# Shaping a minibinder against the ADP-ribose glycohydrolase OARD1

A lysine projects from a helix on the surface of OARD1, offering a binder both a charged tip and a hydrocarbon stem. Beside it lie a second lysine, a valine and a leucine, and a glycine-rich loop leads into the helix. An 80-residue minibinder is modelled against this site. All structures and binding outcomes described here are computed, and none has been measured.

Target sequence: MSKEPKSQLGENEDRDDGEVVGGKLKYVKGDLFSCPATDALAHCISEDCRMGAGIAVLFKKKYGGVDELLAQKKQPGECAVLKRSDRFVYYLITKKKYSHKPTYQTLRQSLEAMKAHCLDNGVTGLSMPRIGCGLDRLSWDKVSVMIEEVFQNTDVAITVYVL

Starting binder sequence: MDVRLRRLNDDYFVIIIDGEIHLYFDYNRVDTYTANGYTIKLEPYVDEDGDREVIVIIVDSEGNQDAYLLDVDDDDDDNQ

Computed backbone of the complex, before any changes:
């Protein structure tokens, strides 16, 4: 959901169709895996790297790498990384077990870890789904603001794919 | 949506969706079914460790897609 329906006192810019909330995120309707091949990708997983439901299943099918991810020994609040076809694929570790739910704190911490890797490695484009939502039950209104805050002082262009 | 698997033997399984849709799955094929307005693709997948899994891809009448990964060999070991 975009913003919760709190009325914003009758005028809100959330009703504008500038397609960007806060200016940092661009939204594209389409298949995440159709993004430019030069963009890094990101999504959330658990520390156990099970990837058993949701879009993570498609990441597992496309990129594999479960043992490689487990060997990085990342904990909730951190970020694991694979390199595939000369682009990075980021795995935000937001919960300990696949059946758990993340917190906003662990998501923010993992986003900061991802940002650091992007900056250290020259990543300028980053594509993702609405992370933290769906099965993870976080609110996109809050998550999107968090992503904007974490990345607003960077040149990383972020695209959010929605189906 | 609740997606489960029941093993019949080494090569044949039943995929059960919401307790209502029952699909026979031959691990040697990729099969597509239509049931209750869904298009359901069952795709065998062997991970890097050689563990056999099935990817269940479900598309509704509006084109929205979801995916589930089910282990076909060692789910009995995952009972705790």
């Amino acid at each position: 959901m975009s913003k919760e329906p709190k009325s914003q006192l009758g005028e809100n810019e959330d009703r504008d169709d500038g397609e960007v909330v806060g200016g940092k995120l661009k939204y594209v309707k389409g298949d995440l895996f159709s993004c430019p091949a030069t963009d890094a990708l990101a999504h959330c997983i658990s520390e156990d790297c099970r990837m058993g439901a949701g879009i993570a299943v498609l990441f597992k099918k496309k990129y594999g790498g479960v043992d490689e991810l487990l060997a990085q020994k990342k904990q909730p609040g951190e970020c694991a990384v694979l390199k595939r076809s000369d682009r990075f694929v980021y795995y935000l570790i937001t919960k300990k077990k696949y059946s758990h739910k993340p917190t906003y704190q662990t998501l923010r911490q993992s986003l900061e870890a991802m940002k650091a890797h992007c900056l250290d490695n020259g990543v300028t484009g980053l594509s993702m789904p609405r992370i933290g939502c769906g099965l993870d039950r976080l609110s996109w209104d809050k998550v999107s603001v968090m992503i904007e805050e974490v990345f607003q002082n960077t040149d990383v262009a972020i695209t959010v794919y929605v189906l | 949506m609740d997606v489960r698997l029941r093993r019949l033997n080494d090569d044949y399984f039943v995929i059960i969706i919401d307790g209502e849709i029952h699909l026979y799955f031959d691990y040697n094929r990729v099969d597509t079914y239509t049931a209750n307005g869904y298009t359901i693709k069952l795709e065998p997948y062997v991970d890097e460790d050689g563990d056999r899994e099935v990817i269940v891809i479900i598309v509704d009448s509006e084109g929205n897609q979801d995916a589930y990964l089910l282990d076909v060999d060692d789910d009995d070991d995952d009972n705790q």

The projecting lysine is target Lys61. In the starting model it forms a salt bridge with binder Glu43, while binder Tyr45 and Ile55 rest against it. Binder Ala67 and Leu69, on one strand, make backbone hydrogen bonds to target Gly54 and Gly52, respectively, and join binder Ile55 around target Val57.

## p.Ile55Val + p.Asp66Leu + p.Ala67Ile + p.Leu69Phe

The variant p.Ile55Val + p.Asp66Leu + p.Ala67Ile + p.Leu69Phe underperforms the starting design in silico and is set aside. Binder Asp66 only grazes target Gly54, but the other mutated residues all surround target Val57. The variant cannot be placed reliably on the target, so its contacts are unknown. Resizing several neighbouring side chains at once may spoil their fit, although no single mutation can be blamed.

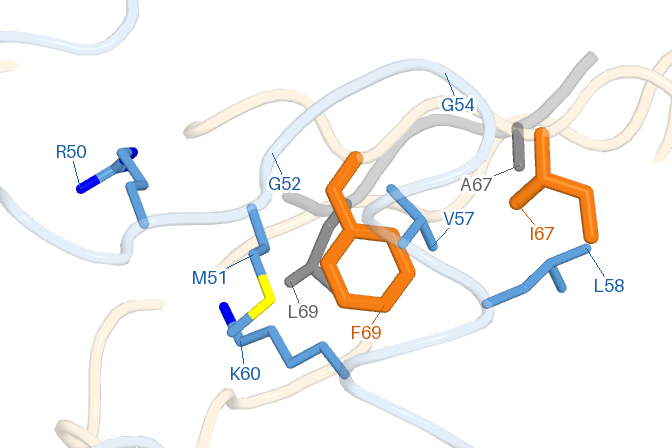
Binder mutations p.Leu69Phe and p.Ala67Ile are shown near target Gly52, Gly54, Val57, Leu58 and Lys60, with old side chains gray, new ones orange and target residues blue. Throughout, dashed lines are the polar contacts of just the one model drawn; a bond that most other predictions lack is treated as absent in the text.

## p.Tyr68His

With p.Tyr68His, predicted binding is essentially unchanged, and the starting design stays. Either ring at binder position 68 merely brushes target Gly52, Ala53 and Val57. Side chains alternate between the faces of a strand, so this one probably points away from the surface that its neighbours cover.

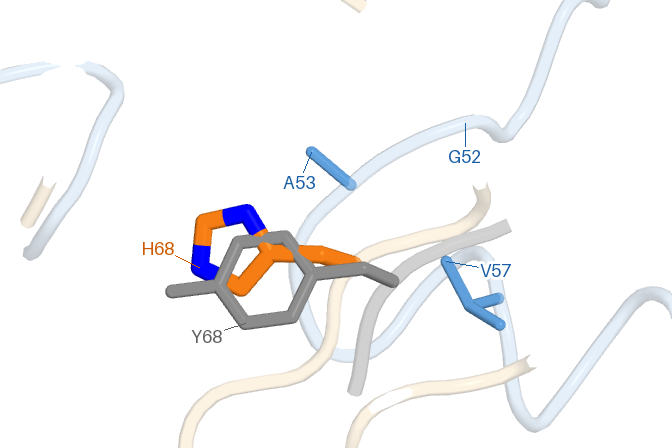
Binder mutation p.Tyr68His is shown with target Gly52, Ala53 and Val57.

## p.Asp49Arg

The mutation p.Asp49Arg is predicted to improve binding greatly, and this variant becomes the best design so far. Binder Asp49 sits in a loop with no consistent partner, whereas arginine just reaches target Asp67. So light a touch hardly explains so large a gain. A plausible inference is that reversing the charge turns repulsion from the target aspartate into attraction, which needs no close packing.

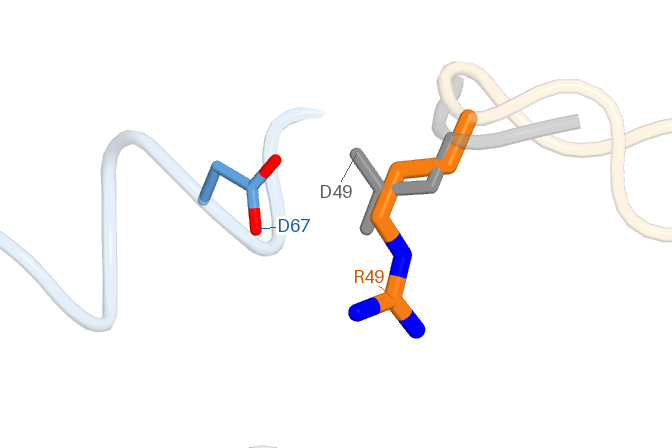
Binder mutation p.Asp49Arg is shown with target Asp67.

## p.Ala67Ile

Adding p.Ala67Ile gives a variant that outperforms the best design so far in silico, and it is carried forward with Arg49. Like alanine, binder Ile67 makes the backbone hydrogen bond to target Gly54 and contacts Val57. Its larger, branched side chain also lies against target Gly54 and Leu58, probably burying nonpolar surface that a methyl group leaves open. The same mutation was part of the first variant, which shows how a combination can conceal a useful change.

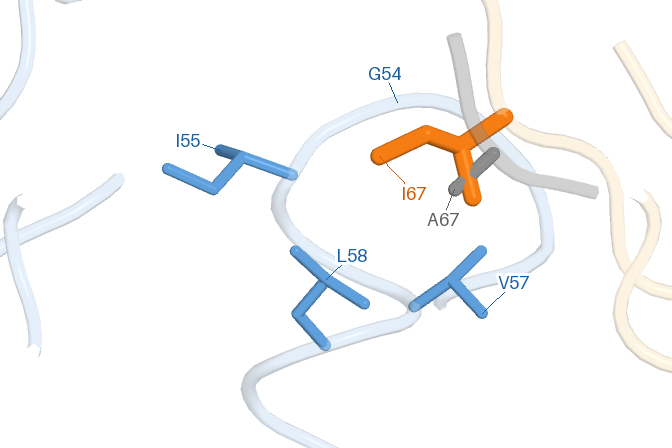
Binder mutation p.Ala67Ile is shown with target Gly54, Ile55, Val57 and Leu58.

## p.Ile67Arg

At the same position, p.Ile67Arg is predicted to impair binding severely, so isoleucine stays. Its fit against target Gly54, Val57 and Leu58 gives way to a complex too uncertain to interpret. Size alone appears insufficient here: the charged end of arginine is costly to remove from water, and these target side chains offer no compensating charge.

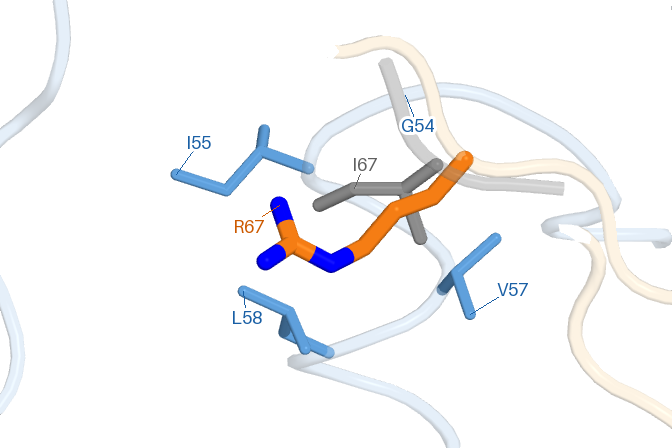
Binder mutation p.Ile67Arg is shown with target Gly54, Ile55, Val57 and Leu58.

## p.Glu43Arg

The variant p.Glu43Arg underperforms by a wide margin in silico and is discarded. Binder Glu43 reaches from its strand to form a salt bridge with target Lys61, and with arginine there, no dependable binding arrangement emerges. The likely cause is that an attractive pair has become a pair of like charges.

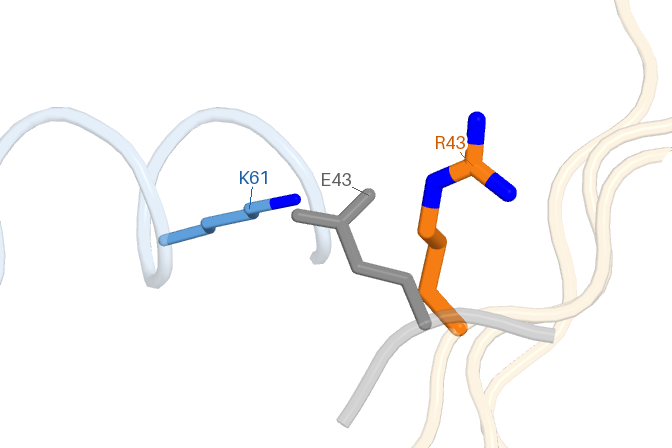
Binder mutation p.Glu43Arg is shown with target Lys61.

## p.Glu43Gln

The mutation p.Glu43Gln is also predicted to impair binding greatly, and Glu43 is retained. Glutamine has nearly the shape of glutamate and still reaches target Lys61, but through a hydrogen bond in place of the salt bridge. Together with the arginine variant, this suggests that the position needs the negative charge itself.

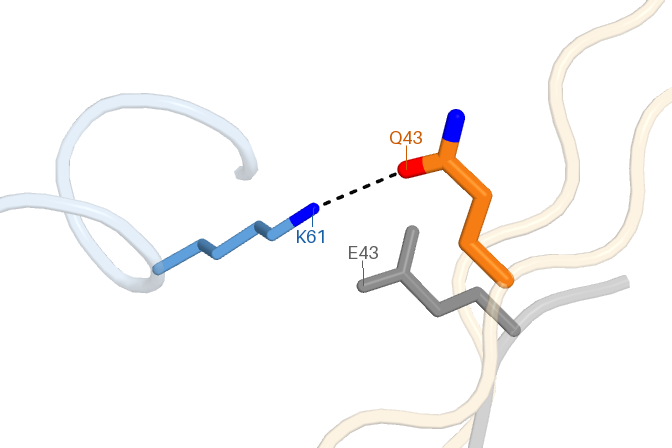
Binder mutation p.Glu43Gln is shown with target Lys61.

## p.Ile55Gln

With p.Ile55Gln, the design underperforms heavily in silico, and the mutation is dropped. Binder Ile55 extends from a strand to nestle against target Val57 and Lys61. The glutamine variant has no trustworthy placement on the target. Presumably a polar amide is poorly accommodated between a valine and the hydrocarbon stem of a lysine.

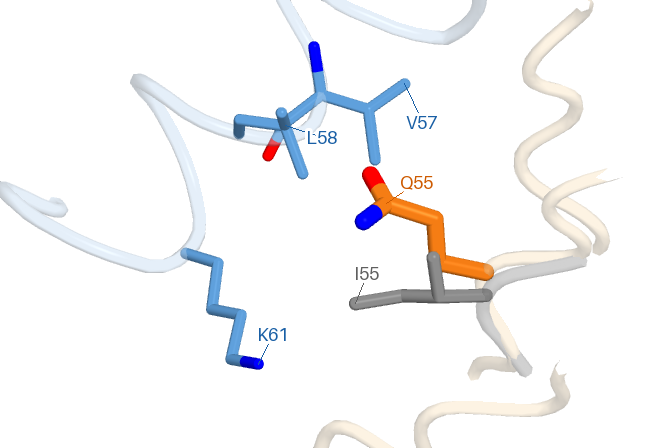
Binder mutation p.Ile55Gln is overlaid on the earlier design's pose, with target Val57, Leu58 and Lys61.

## p.Gln80Trp

The variant p.Gln80Trp performs about as well in silico as the best design so far and is not adopted. Gln80, the binder's terminal residue, has no lasting target contact, and tryptophan only skims target Arg50 and Tyr98. A large ring on a presumably mobile tail may bury too little surface to matter.

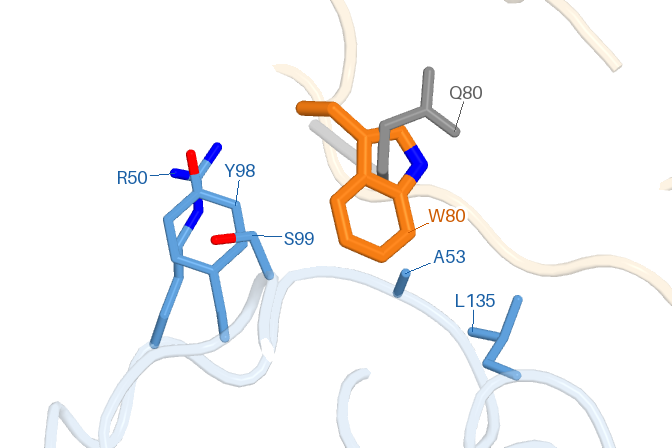
Binder mutation p.Gln80Trp is shown near target Arg50 and Tyr98, with the old binder overlaid on the new pose.

## p.Asp47Gln + p.Gln80Ile

Together, p.Asp47Gln + p.Gln80Ile are predicted to impair binding sharply, and neither is kept. Binder Asp47, on the same strand as Glu43, forms a salt bridge with target Lys60, while Gln80 has no regular partner. The variant's own contacts cannot be assigned. Loss of the acid is the likelier cause, since position 80 tolerated tryptophan, but the pair does not isolate it.

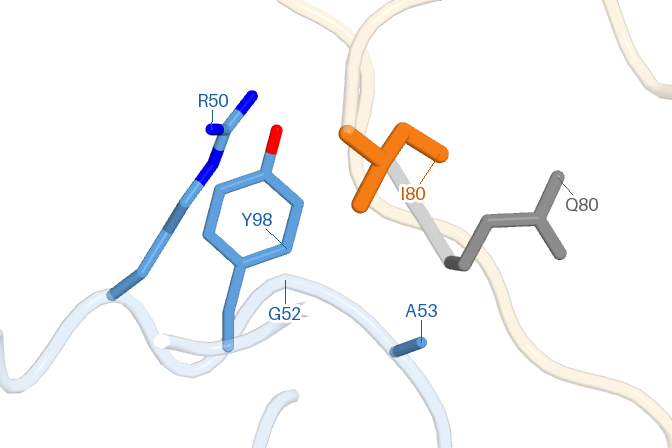
Binder mutation p.Gln80Ile is overlaid on the earlier design's pose, with target Arg50, Gly52, Ala53 and Tyr98.

## p.Asp2Val + p.Tyr45Phe + p.Asp77Tyr + p.Asn79Gln

The combination p.Asp2Val + p.Tyr45Phe + p.Asp77Tyr + p.Asn79Gln outperforms the best design so far in silico, and all four mutations are carried forward. Binder Tyr45 leans on target Lys61, whereas phenylalanine, lacking the hydroxyl, lies against both Lys60 and Lys61. Binder loop positions 2 and 77 make no persistent contact before or after, and position 79 loses a hydrogen bond to target Arg50. Better packing on the lysine stems could explain the gain, but so could the removal of two negative charges, and the credit belongs to the set.

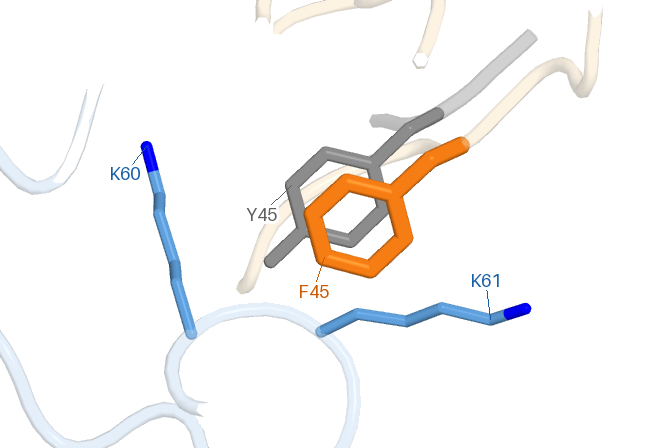
Binder mutation p.Tyr45Phe is shown with target Lys60 and Lys61.

## p.Phe45Tyr + p.Glu48Gln + p.Glu53Gln + p.Leu69Arg

The variant p.Phe45Tyr + p.Glu48Gln + p.Glu53Gln + p.Leu69Arg is predicted to impair binding greatly and is rejected. Beforehand, binder Phe45 covers both target lysines, Glu48 contacts target Gly64 and hydrogen-bonds to the Gly65 backbone, and Glu53 forms a salt bridge with target Lys60. Binder Leu69 sits against target Gly52, Val57 and Lys60. No convincing complex is obtained afterward. Removing an acid and adding an arginine near the same lysine is plausibly unfavorable, although the individual effects cannot be separated.

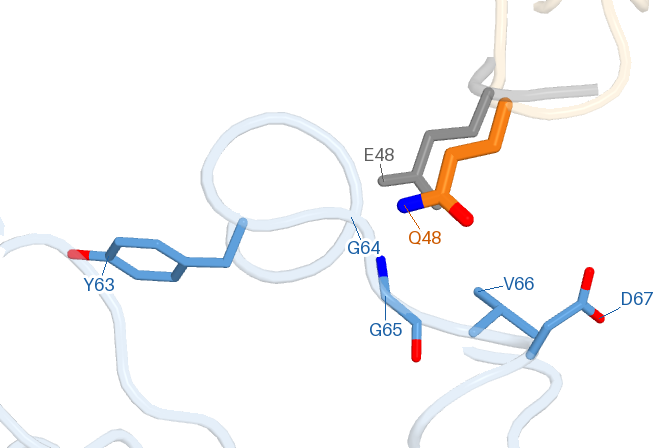
Binder mutation p.Glu48Gln is overlaid on the earlier design's pose, with target Tyr63 through Asp67.

## p.Arg49Ile + p.Ile55Leu + p.Gln65His + p.Gln79Lys

In silico, p.Arg49Ile + p.Ile55Leu + p.Gln65His + p.Gln79Lys underperforms drastically and is not retained. In the best design so far, binder Arg49 now forms a salt bridge with target Asp67. Binder Ile55 meets target Val57 and Lys61, Gln65 rests on target Leu163, and Gln79 has no fixed partner. The variant's position on the target is unresolved. Isoleucine cannot preserve the salt bridge, and leucine's different branching may fit position 55 poorly, but any of the four mutations could contribute.

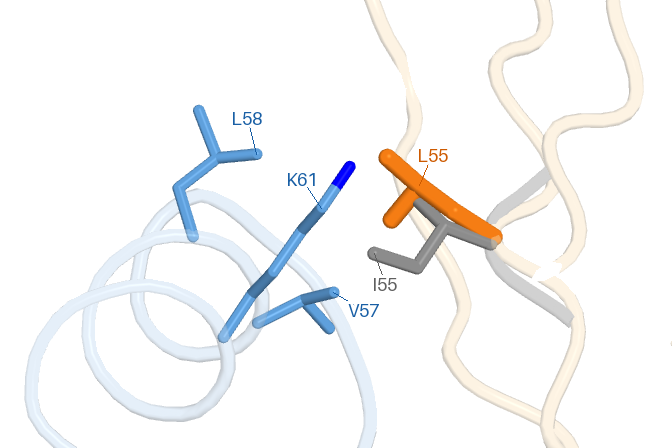
Binder mutation p.Ile55Leu is shown with target Val57, Leu58 and Lys61.

## p.Thr34Glu + p.Ile67Ala

The pair p.Thr34Glu + p.Ile67Ala is predicted to impair binding and is left behind. Binder strand position 34 has no sustained target contact with either side chain. Binder Ala67 keeps the backbone hydrogen bond and the contact with target Val57, but gives up packing against Gly54 and Leu58. This mirrors the earlier gain from isoleucine, though an effect of Glu34 cannot be excluded.

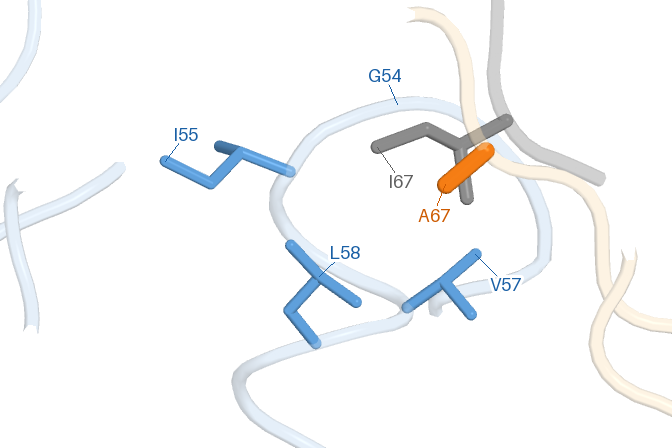
Binder mutation p.Ile67Ala is shown with target Gly54, Ile55, Val57 and Leu58.

## p.Asp31Thr + p.Tyr68Phe

With p.Asp31Thr + p.Tyr68Phe, the variant outperforms the best design so far in silico, and both mutations are kept. Binder strand position 31 has no stable contact in either form. Binder Phe68 glances off target Gly52 and Val57 as tyrosine does, adding only a faint touch on Ala53. These contacts do not explain the improvement.

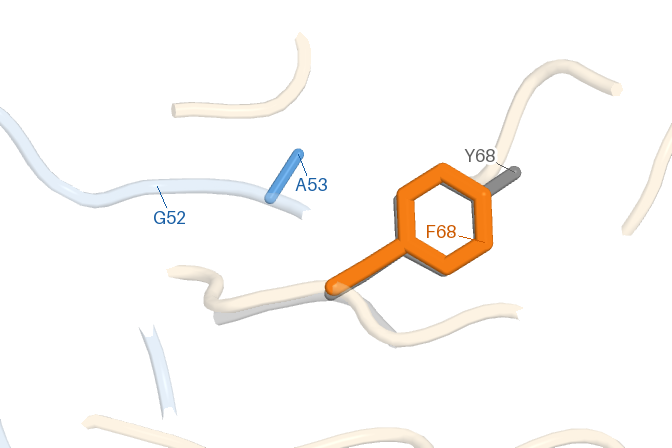
Binder mutation p.Tyr68Phe is shown with target Gly52 and Ala53.

## p.Ile55Asp

The mutation p.Ile55Asp is predicted to impair binding severely, so binder Ile55 remains against target Val57 and Lys61. Aspartate might seem a suitable partner for the lysine, yet the variant yields no credible bound structure. As with glutamine, the inference is that this position faces nonpolar surface, including the lysine's stem, and needs a hydrophobic side chain.

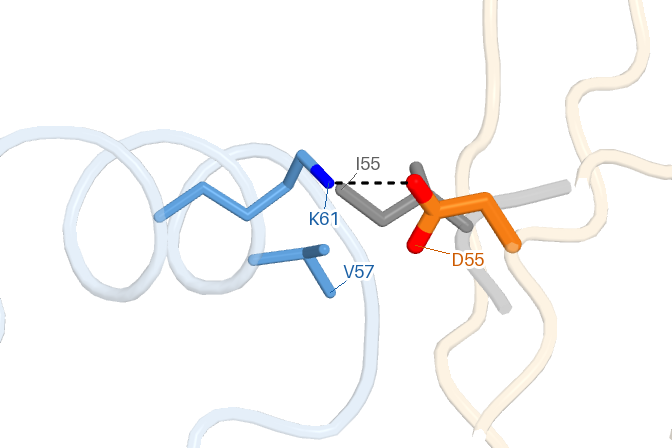
Binder mutation p.Ile55Asp is shown with target Val57 and Lys61.

## The resulting design and what OARD1 asks of a binder

The best design overall carries p.Asp2Val + p.Asp31Thr + p.Tyr45Phe + p.Asp49Arg + p.Ala67Ile + p.Tyr68Phe + p.Asp77Tyr + p.Asn79Gln. It far outperforms the starting design in silico, and its interface is predicted with confidence.

Final binder sequence: MVVRLRRLNDDYFVIIIDGEIHLYFDYNRVTTYTANGYTIKLEPFVDERGDREVIVIIVDSEGNQDIFLLDVDDDDYDQQ

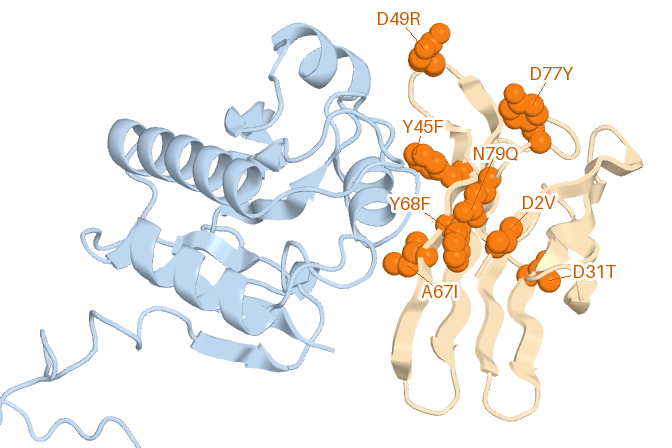
The whole final complex is shown with the target pale blue, the binder pale orange and the side chains that differ from the start as orange spheres.

The predictions favor a hydrophobic centre around target Val57, built from binder Ile55, Ile67 and Leu69. The backbones of the last two pair with target Gly54 and Gly52, and isoleucine at 67 extends the packing to target Leu58. Binder Phe45 lays a ring against the lysines, while Glu48 at the target Gly65 backbone and Gln65 at target Leu163 complete the interface. Positions 45, 48, 65 and 69 are never mutated alone, so their preferences are less certain.

Around this centre, the predictions favor complementary charges. The clearest case is binder Glu43 opposite target Lys61, with less direct support for binder Asp47 and Glu53 opposite target Lys60. Arginine is strongly preferred to aspartate at binder position 49, near target Asp67, although that salt bridge is not among the final model's firm contacts. The changes to avoid are polar or charged side chains at binder position 55, arginine or a return to alanine at 67, and neutralizing or reversing the acids that face the target's lysines.